# Minibinder design against a radical SAM core domain-containing protein

A lone tryptophan, set in a helix, stood out among the loops and strand residues of the site on the target, a radical SAM core domain-containing protein. The binder was a helical miniprotein of 80 residues.

Target sequence: MDENDLENRKHLASYQEKLANNTIKCNLCPHNCIVKEGKTGICRVRENIGGILHSLSYGNPCSVSVDPIEKKPLFHFFPGTKIYSLATAGCNFHCLNCQNWSISQASPAELKHYELIPEEVVVQALSHNTGSIAFTYTEPTVFYEYILDIAKIACSKGVKTVLISNGYINEKPLVELCKWLNAANIDLKCFDDTIYRKLTGGKLQPVLDTLKTLQKNGVWLEITNLIIPGWSDSPEMIKVMCEWLAENNFRDTPLHFSRFFPTYKLSQLLPTPESSLVKAREIAEKAGIKYVYIGNIPDLHGENTSCPVCGHRLVDREGYLVKQNDIKINPEDKNPFRKGLCRYCGEVISGVWS

Starting binder: SKEEKIKELKELIDMLPAYLQYLYEKVKDKKNELDLFKNLSPEEKAEEFIKFLKKIRKMFIKFQIIFNERFPELVREIKE

Folding the sequences together gives this model.
């Protein structure tokens, strides 16, 4: 392969290991797929072409949007702002409840898409007056090379970068990506490995490792747990999860419990009962999680931020709309996640508020 | 208990508006997405939107069937 072929293959995949008989081991995600020539990994978008792994998901997003940042969800990261969101086809999970299954369980050839090189993505974000870009909807891990190039350009232009992910990524690629990430929301789908495998096709422990790696590498982190009736809704499972989070230095990490709406392979279930979400919040608060949110319930007011010490309401939300924000900024704190203060009692309110 | 069944019935009734709002947001999101696709003709955008609405209709019909099965069951259980 000459130099021009290497340059023309900007979507050559990172994190590959050559094996015998033109097979390749993909080291991007914990599946660690062994990919035969002419085949893809589980994700459908990393293909072995002539003994070399290539990404099929570079510069070809199939979904774009300008969203409220709260929709990711991110409640402690520039609340009230808009975020430019994009996805390419493919995912390394096969979640039975996937809200985006028509693009997450597809290859790029099966979908209509944009032609957007990384620089154009940043231009588009700026042209829509968004200060941030989210990699989301499908699984950003599987378009790793694309997001890494976008994130480098975004950082050079002062545009924030956000990862909305199932967290199923190996440590080495994640640490490299963290150099260019500002925030993440990670789906912690449930807290039982047997259920995790059945629900998603992935394992629990690698996702827990991702939470720790993001925290250690200075990425603002929020966590989402979708409460699915009969799958992730056990109060005992939620208790063990929240205790683990508390014991592993995630007390200051916002935790979002979301209402399940029937879709895909779980379309026979009812939405999460409100009582299950209320119970999950009570369990999390009792375990010492400081910031617990309930989403997708219009009348529960589970989206407001209150000071964990004095109880005063600091951020008043109605759905995705930020109606008032009483966080005070202490620009002198060296820790970027500790600059926000309760205006009433001075308690540090973890997050990136400015 | 009868008290628990009444609570369950109220939660079931409240799920319908919540699900309709959820479906509305999905339709709104699809429209906004298609407005960003500059390389599609108006006809192509309409075709994609109609395909999406058919998906939304299927989702609602399935929810309605389950709702219609569970609602009378709960009313009967409360009366007993």
């Amino acid at each position: 392969m000459d130099e021009n072929d290497l340059e023309n293959r900007k979507h050559l995949a990172s994190y590959q290991e050559k094996l015998a008989n033109n097979t390749i081991k993909c080291n991007l995600c914990p599946h660690n797929c062994i990919v035969k020539e002419g085949k893809t990994g589980i994700c459908r978008v990393r293909e072995n072409i002539g003994g070399i792994l290539h990404s099929l998901s570079y510069g070809n997003p199939c979904s774009v949007s300008v969203d409220p940042i709260e929709k990711k969800p991110l409640f402690h990261f520039f609340p009230g702002t808009k975020i430019y969101s994009l996805a390419t086809a493919g995912c390394n999970f096969h979640c039975l409840n996937c809200q985006n299954w028509s693009i997450s369980q597809a290859s790029p050839a099966e979908l209509k898409h944009y032609e957007l090189i990384p620089e154009e993505v940043v231009v588009q974000a700026l042209s829509h007056n968004t200060g941030s870009i989210a990699f989301t909807y499908t699984e950003p891990t599987v378009f790793y090379e694309y997001i890494l190039d976008i994130a480098k350009i975004a950082c050079s232009k002062g545009v924030k970068t956000v990862l909305i992910s199932n967290g199923y990524i190996n440590e080495k690629p994640l640490v490299e990506l963290c150099k260019w990430l500002n925030a993440a929301n990670i789906d912690l789908k449930c807290f039982d490995d047997t259920i995790y495998r059945k629900l998603t096709g992935g394992k629990l422990q690698p996702v827990l490792d991702t939470l720790k790696t993001l925290q250690k590498n200075g990425v603002w982190l929020e966590i989402t747990n979708l409460i699915i009736p009969g799958w992730s809704d056990s109060p005992e499972m939620i208790k063990v999860m929240c205790e683990w989070l508390a014991e592993n230095n995630f007390r200051d990490t916002p935790l979002h419990f979301s209402r399940f709406f029937p879709t895909y392979k779980l379309s026979q279930l009812l939405p999460t009962p409100e009582s299950s979400l209320v119970k999950a919040r009570e369990i999390a608060e009792k375990a010492g999680i400081k910031y617990v949110y309930i989403g997708n319930i219009p009348d529960l007011h589970g989206e407001n931020t209150s000071c964990p010490v004095c109880g005063h309401r600091l951020v008043d939300r109605e759905g995705y709309l930020v109606k008032q924000n009483d966080i005070k900024i202490n620009p002198e704190d060296k820790n970027p996640f500790r600059k926000g203060l309760c205006r009433y009692c001075g308690e540090v309110i973890s997050g990136v508020w400015s | 208990s009868k008290e628990e069944k009444i609570k369950e019935l109220k939660e079931l009734i409240d799920m319908l508006p919540a699900y309709l709002q959820y479906l509305y947001e999905k339709v709104k999101d699809k429209k906004n997405e298609l407005d960003l696709f500059k390389n599609l003709s108006p006809e192509e955008k309409a075709e994609e939107f109609i395909k999406f609405l058919k998906k939304i209709r299927k989702m609602f019909i399935k929810f309605q069937i389950i709702f219609n099965e569970r609602f009378p069951e709960l009313v009967r259980e409360i009366k007993e």

All structures and outcomes were computed, not measured. Each variant was built on, and compared with, the best design so far, called the incumbent.

## 1. Y19M + I66V

Relative to the starting design, Y19M + I66V weakened the predicted association. In binder helix 1, Y19 had rested on target F261 and P262, whereas methionine lay against target P271. In helix 2, the smaller V66 kept target L270 but lost Q268. Binder L12, M15 and F37 also lost contacts. This variant alone could not apportion the blame, and the pair was dropped.

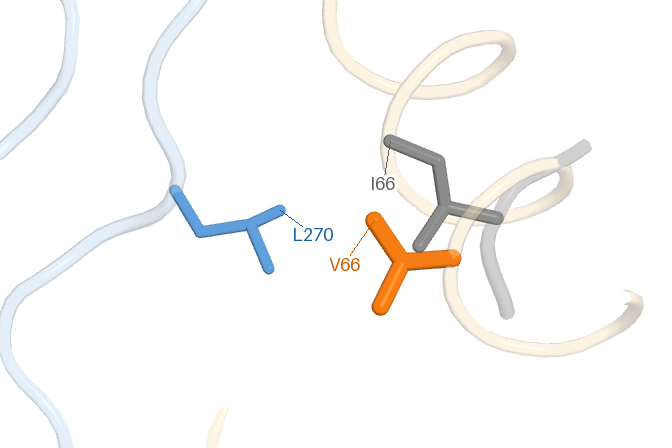
I66V beside target L270, with the old binder laid onto the new pose (old side chain gray, new one orange, target residues blue). These views use one predicted model apiece and draw its polar contacts as dashes; some don't hold up in repeat predictions, and the text doesn't count them.

## 2. I66V

Under I66V alone, predicted affinity rose. Valine met target Q268 and L270 as isoleucine had, while binder R70 reached L270 and binder K62 lost its hydrogen bond to target S267. The shorter side chain may have let helix 2 settle better against this loop. I66V was carried forward, and its result implicated Y19M in the previous loss.

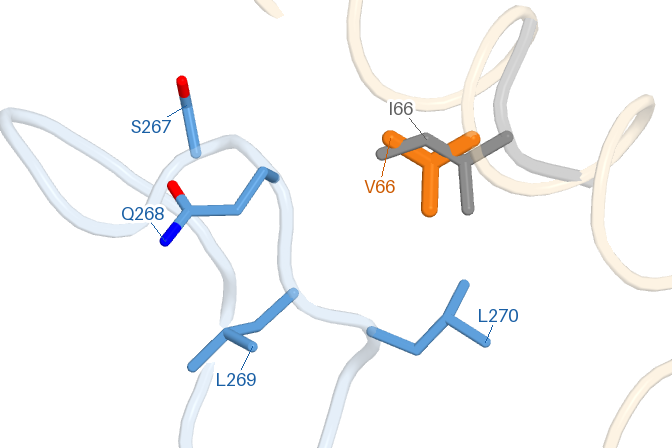
I66V with target S267, Q268, L269 and L270.

## 3. E33V

Judged against the incumbent, E33V conferred greatly diminished binding in the prediction. E33, in binder helix 1, had hydrogen-bonded to S63 on a target strand, and the valine variant could not be placed reliably. Valine's side chain cannot make that bond and is a poor helix former, either of which might explain the loss.

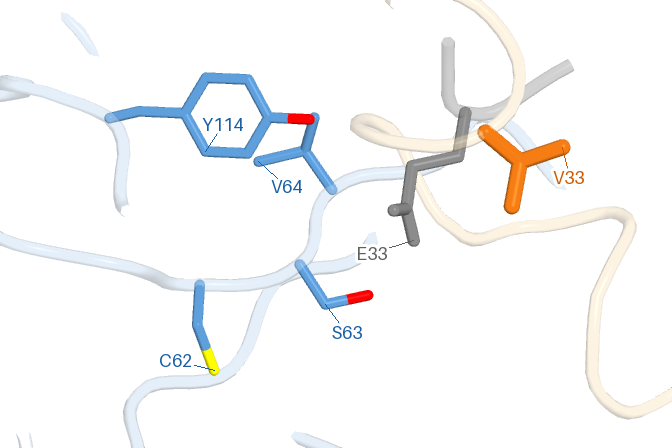
E33V laid onto the earlier design's pose, near target C62, S63, V64 and Y114.

## 4. K26R

For K26R, the computed binding verdict was unfavorable. K26, in binder helix 1, had only grazed target Q99, while arginine hydrogen-bonded to both its side chain and its backbone. The added bonds did not explain the decline, and lysine stayed.

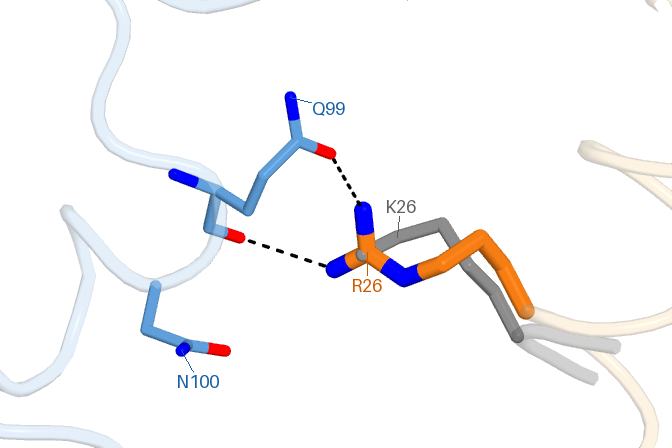
K26R with target Q99 and N100.

## 5. E33V + F37R

Taking on E33V + F37R led to a large predicted loss of binding. The pair removed the binder's hydrogen bond to target S63 and put a charge in the binder loop, where F37 had leaned on target Y114. No trustworthy pose emerged. Since E33V alone had done likewise, the effect of arginine remained unknown.

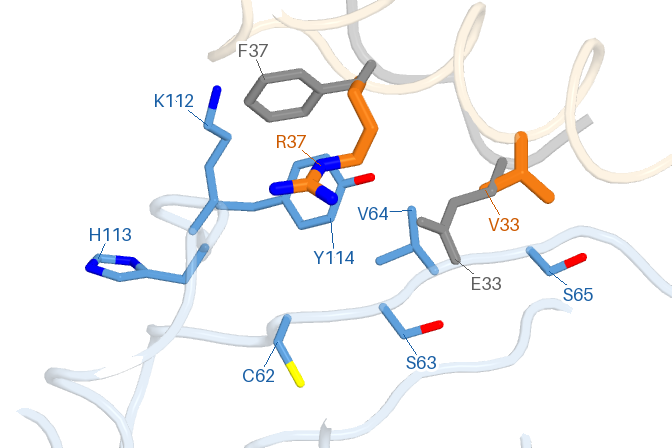
E33V + F37R laid onto the earlier design's pose, near target S63, V64, H113 and Y114.

## 6. E11T + F67L

Relative to the incumbent, E11T + F67L sharply weakened the modelled association. E11, in binder helix 1, had hydrogen-bonded to the side chain and backbone of target S275, but the shorter threonine found no lasting partner. Binder position 67 only brushed target L270 with either residue. Binder L12 also left L270, while binder F37 gained target V64. Losing the S275 bonds was a plausible cause, though neither mutation was isolated.

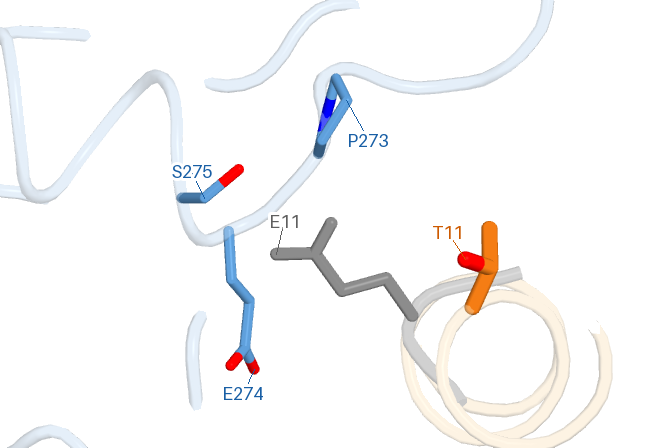
E11T with target P273, E274 and S275.

## 7. P72D

With P72D, computed affinity moved upward. Neither residue at this helix 2 position held a contact with the target. Elsewhere, binder E11 and E33 gained packing against target P273 and S63 respectively, and binder D14 came near the like-charged target E274. Proline disrupts helices, so its removal may have helped indirectly through the binder's shape. P72D joined the incumbent.

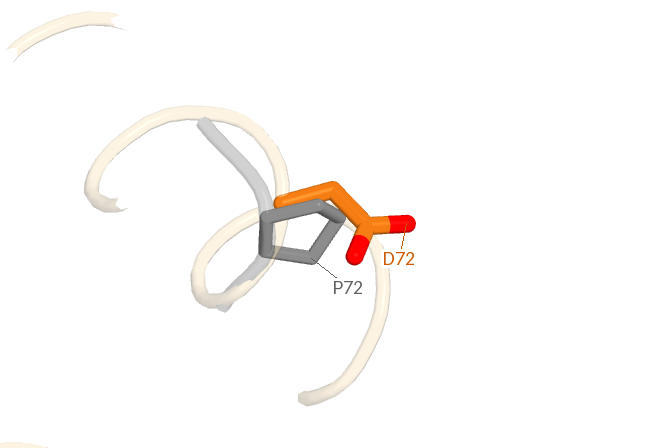
P72D, with no target residue close enough to be drawn.

## 8. E48I

E48I conferred essentially no change in predicted binding. E48, in binder helix 2, had lain against target K112, which isoleucine scarcely reached. Binder E11 also lost target P273, and binder Y19 lost target F261. An acid beside K112 appeared dispensable, but the incumbent stood.

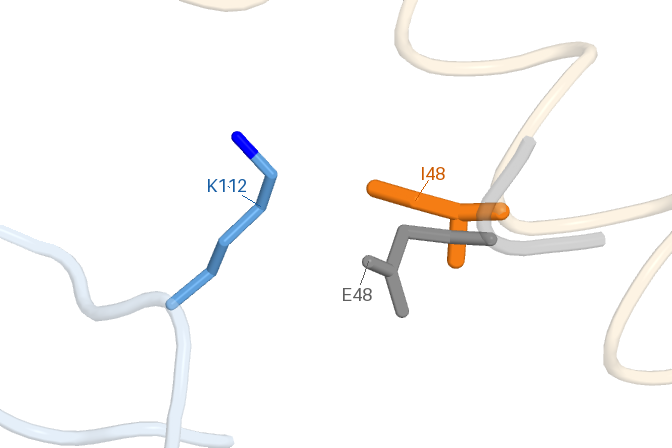
E48I with target K112.

## 9. E33S

The modelled binding verdict on E33S was neutral. Glutamate had packed against and hydrogen-bonded to target S63, whereas serine bonded to the backbone of target V64. Binder E11 again lost target P273. One polar link to the strand seemed to substitute for another, and E33 was retained.

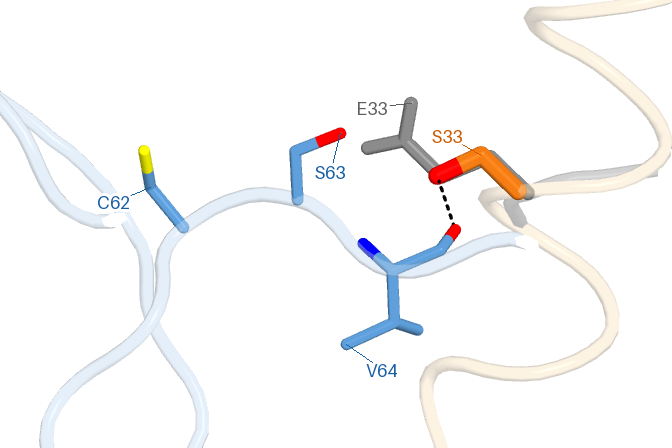
E33S with target C62, S63 and V64.

## 10. E33N

Taking on E33N left expected binding about the same. Asparagine hydrogen-bonded to target S63, Y114 and the V64 backbone, and its own backbone also bonded to Y114. Binder E11 slipped off target P273. The richer network brought no evident advantage and was not adopted.

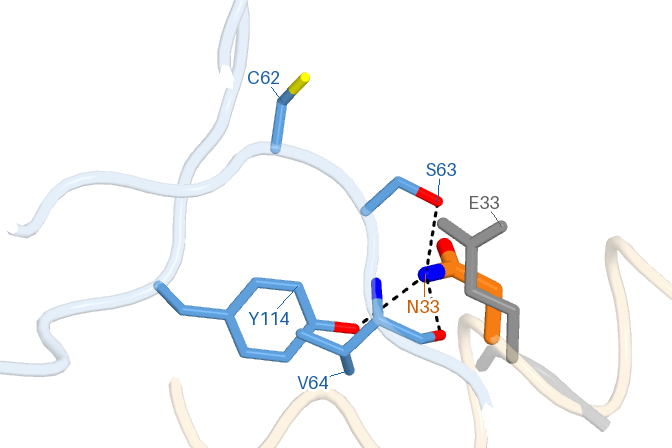
E33N with target C62, S63, V64 and Y114.

## 11. Y19M + M59Q

Relative to the incumbent, Y19M + M59Q strengthened the predicted association. This time binder M19 kept the tyrosine's partners, target F261 and P262. In helix 2, M59 had only skimmed target P262 and T263, whereas glutamine hydrogen-bonded to the P262 backbone. Binder Y22 lost its packing against target Q99.

An amide suits an exposed backbone carbonyl, and this bond may have helped hold the loop against M19, unlike in variant 1. M59Q was never tried alone, however, so the gain belonged to the pair. Both were carried forward.

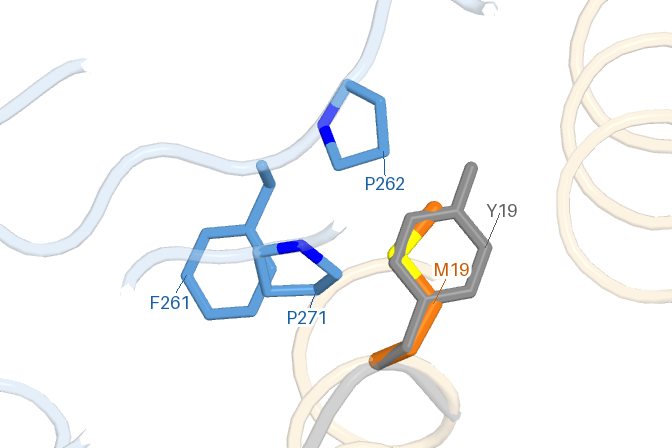
Y19M with target F261, P262 and P271.

## 12. K26R

Under K26R, the new incumbent's predicted affinity hardly moved. Where lysine had just reached target Q99, arginine hydrogen-bonded to its backbone and to target N100. As in variant 4, extra bonds brought no benefit, perhaps because ordering and desolvating arginine carries a cost.

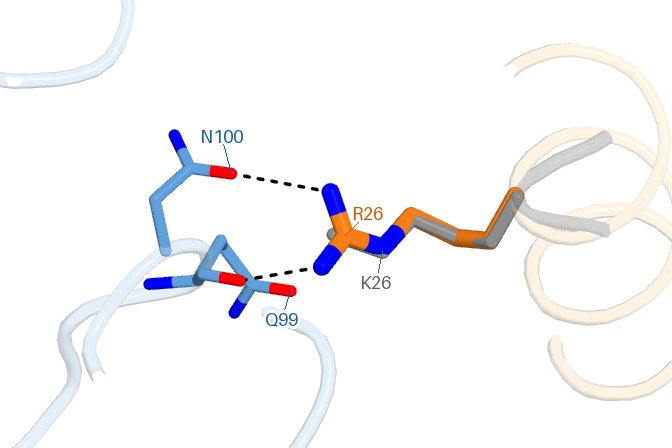
K26R beside target Q99 and N100.

## 13. E33S + F37M

Judged against the incumbent, E33S + F37M conferred no appreciable change in computed binding. Serine again traded target S63 for the V64 backbone. In the binder loop, F37 had covered target H113 and Y114, while methionine kept only H113. Neither mutation was adopted.

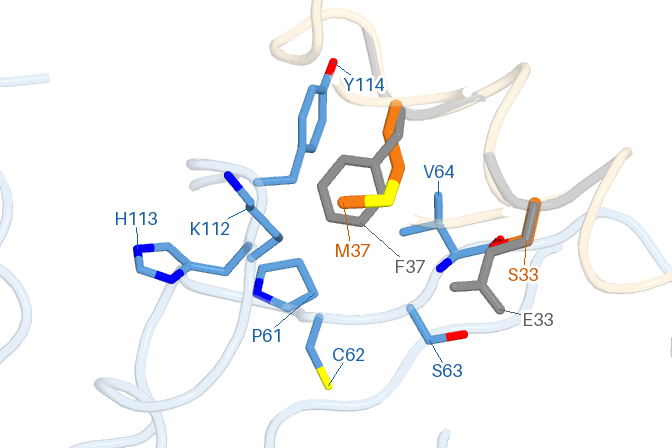
E33S + F37M with target S63, V64, H113, Y114 and their neighbors.

## 14. E33S

For E33S alone, the predicted binding verdict was again neutral. The same exchange of target S63 for the V64 backbone suggested that hydrogen bonding to this strand mattered more than length or charge.

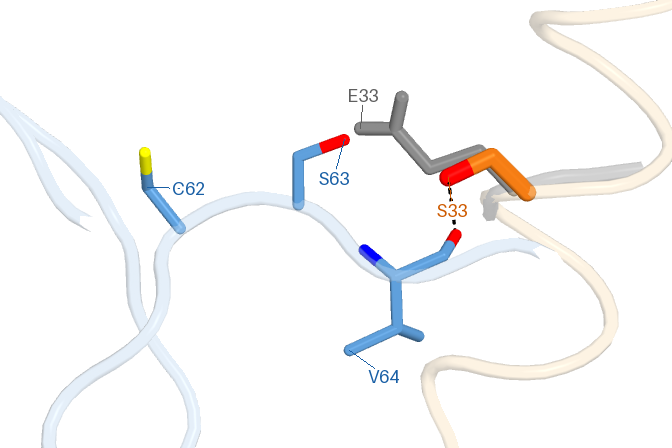
E33S beside target C62, S63 and V64.

## 15. F37M

Taking on F37M alone made no real difference to modelled binding. Methionine now held target Y114 and gave up H113, the reverse of variant 13. A flexible nonpolar side chain against either ring appeared sufficient, and F37 stayed.

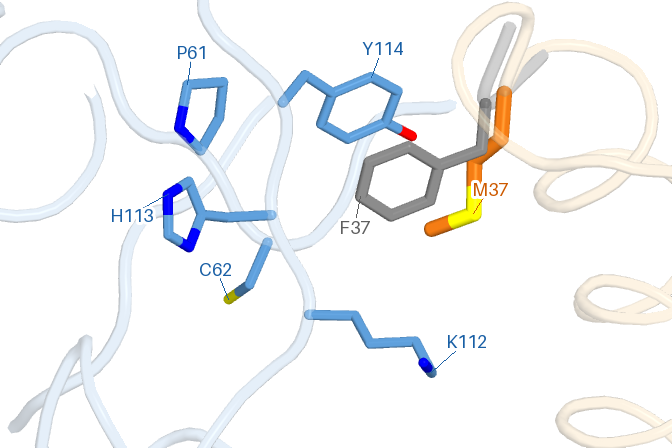
F37M with target P61, C62, K112, H113 and Y114.

## 16. K55Q

Relative to the incumbent, K55Q did not noticeably alter the predicted association. K55, in binder helix 2, had lain against the target tryptophan, W101, and hydrogen-bonded to target S102. Glutamine made only glancing contact with both, which suggested that these interactions contributed little. Lysine was kept.

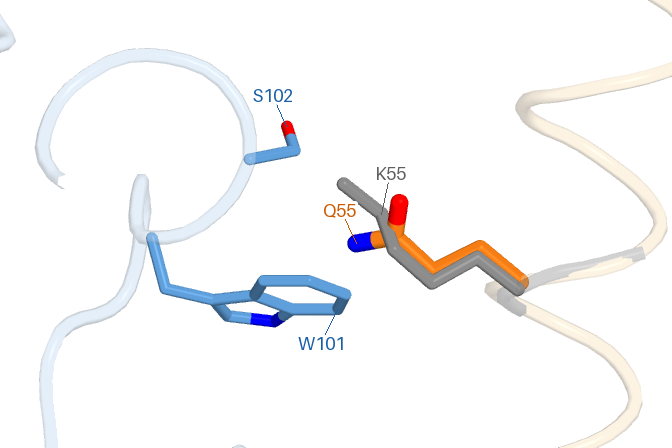
K55Q with target W101 and S102.

## The final design and what the target wants

The best design was variant 11, carrying Y19M + M59Q + I66V + P72D. It was predicted to bind far better than the start, with a confidently modelled interface.

Final binder: SKEEKIKELKELIDMLPAMLQYLYEKVKDKKNELDLFKNLSPEEKAEEFIKFLKKIRKQFIKFQIVFNERFDELVREIKE

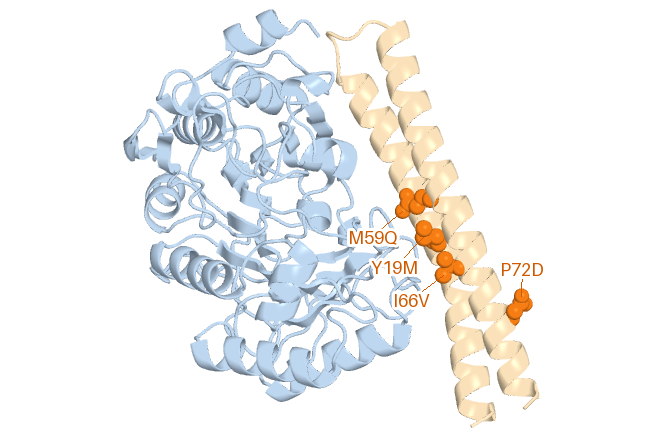
The whole final complex, with the target pale blue, the binder pale orange and side chains that differ from the start as orange spheres.

Much of the interface lay on the target loop from F261 to P273, covered by binder L12, M15, M19, Y22, F63 and V66. There the predictions favored valine over isoleucine at binder position 66, and methionine at 19 together with a hydrogen-bonding glutamine at 59. Away from the interface, they favored aspartate over proline at 72.

At the target strand, they favored a polar side chain at binder position 33, with glutamate, serine and asparagine about equal. Phenylalanine or methionine served at 37, and positions 48 and 55 tolerated the substitutions tried. Keeping binder E11 on target S275 looked prudent, while the salt bridge from binder D29 to target K71 went untested.

The predictions argued against valine at 33, the pair E11T + F67L, and Y19M with only I66V beside it. Arginine at 26 was neutral at best, a reminder that more hydrogen bonds did not by themselves improve predicted binding.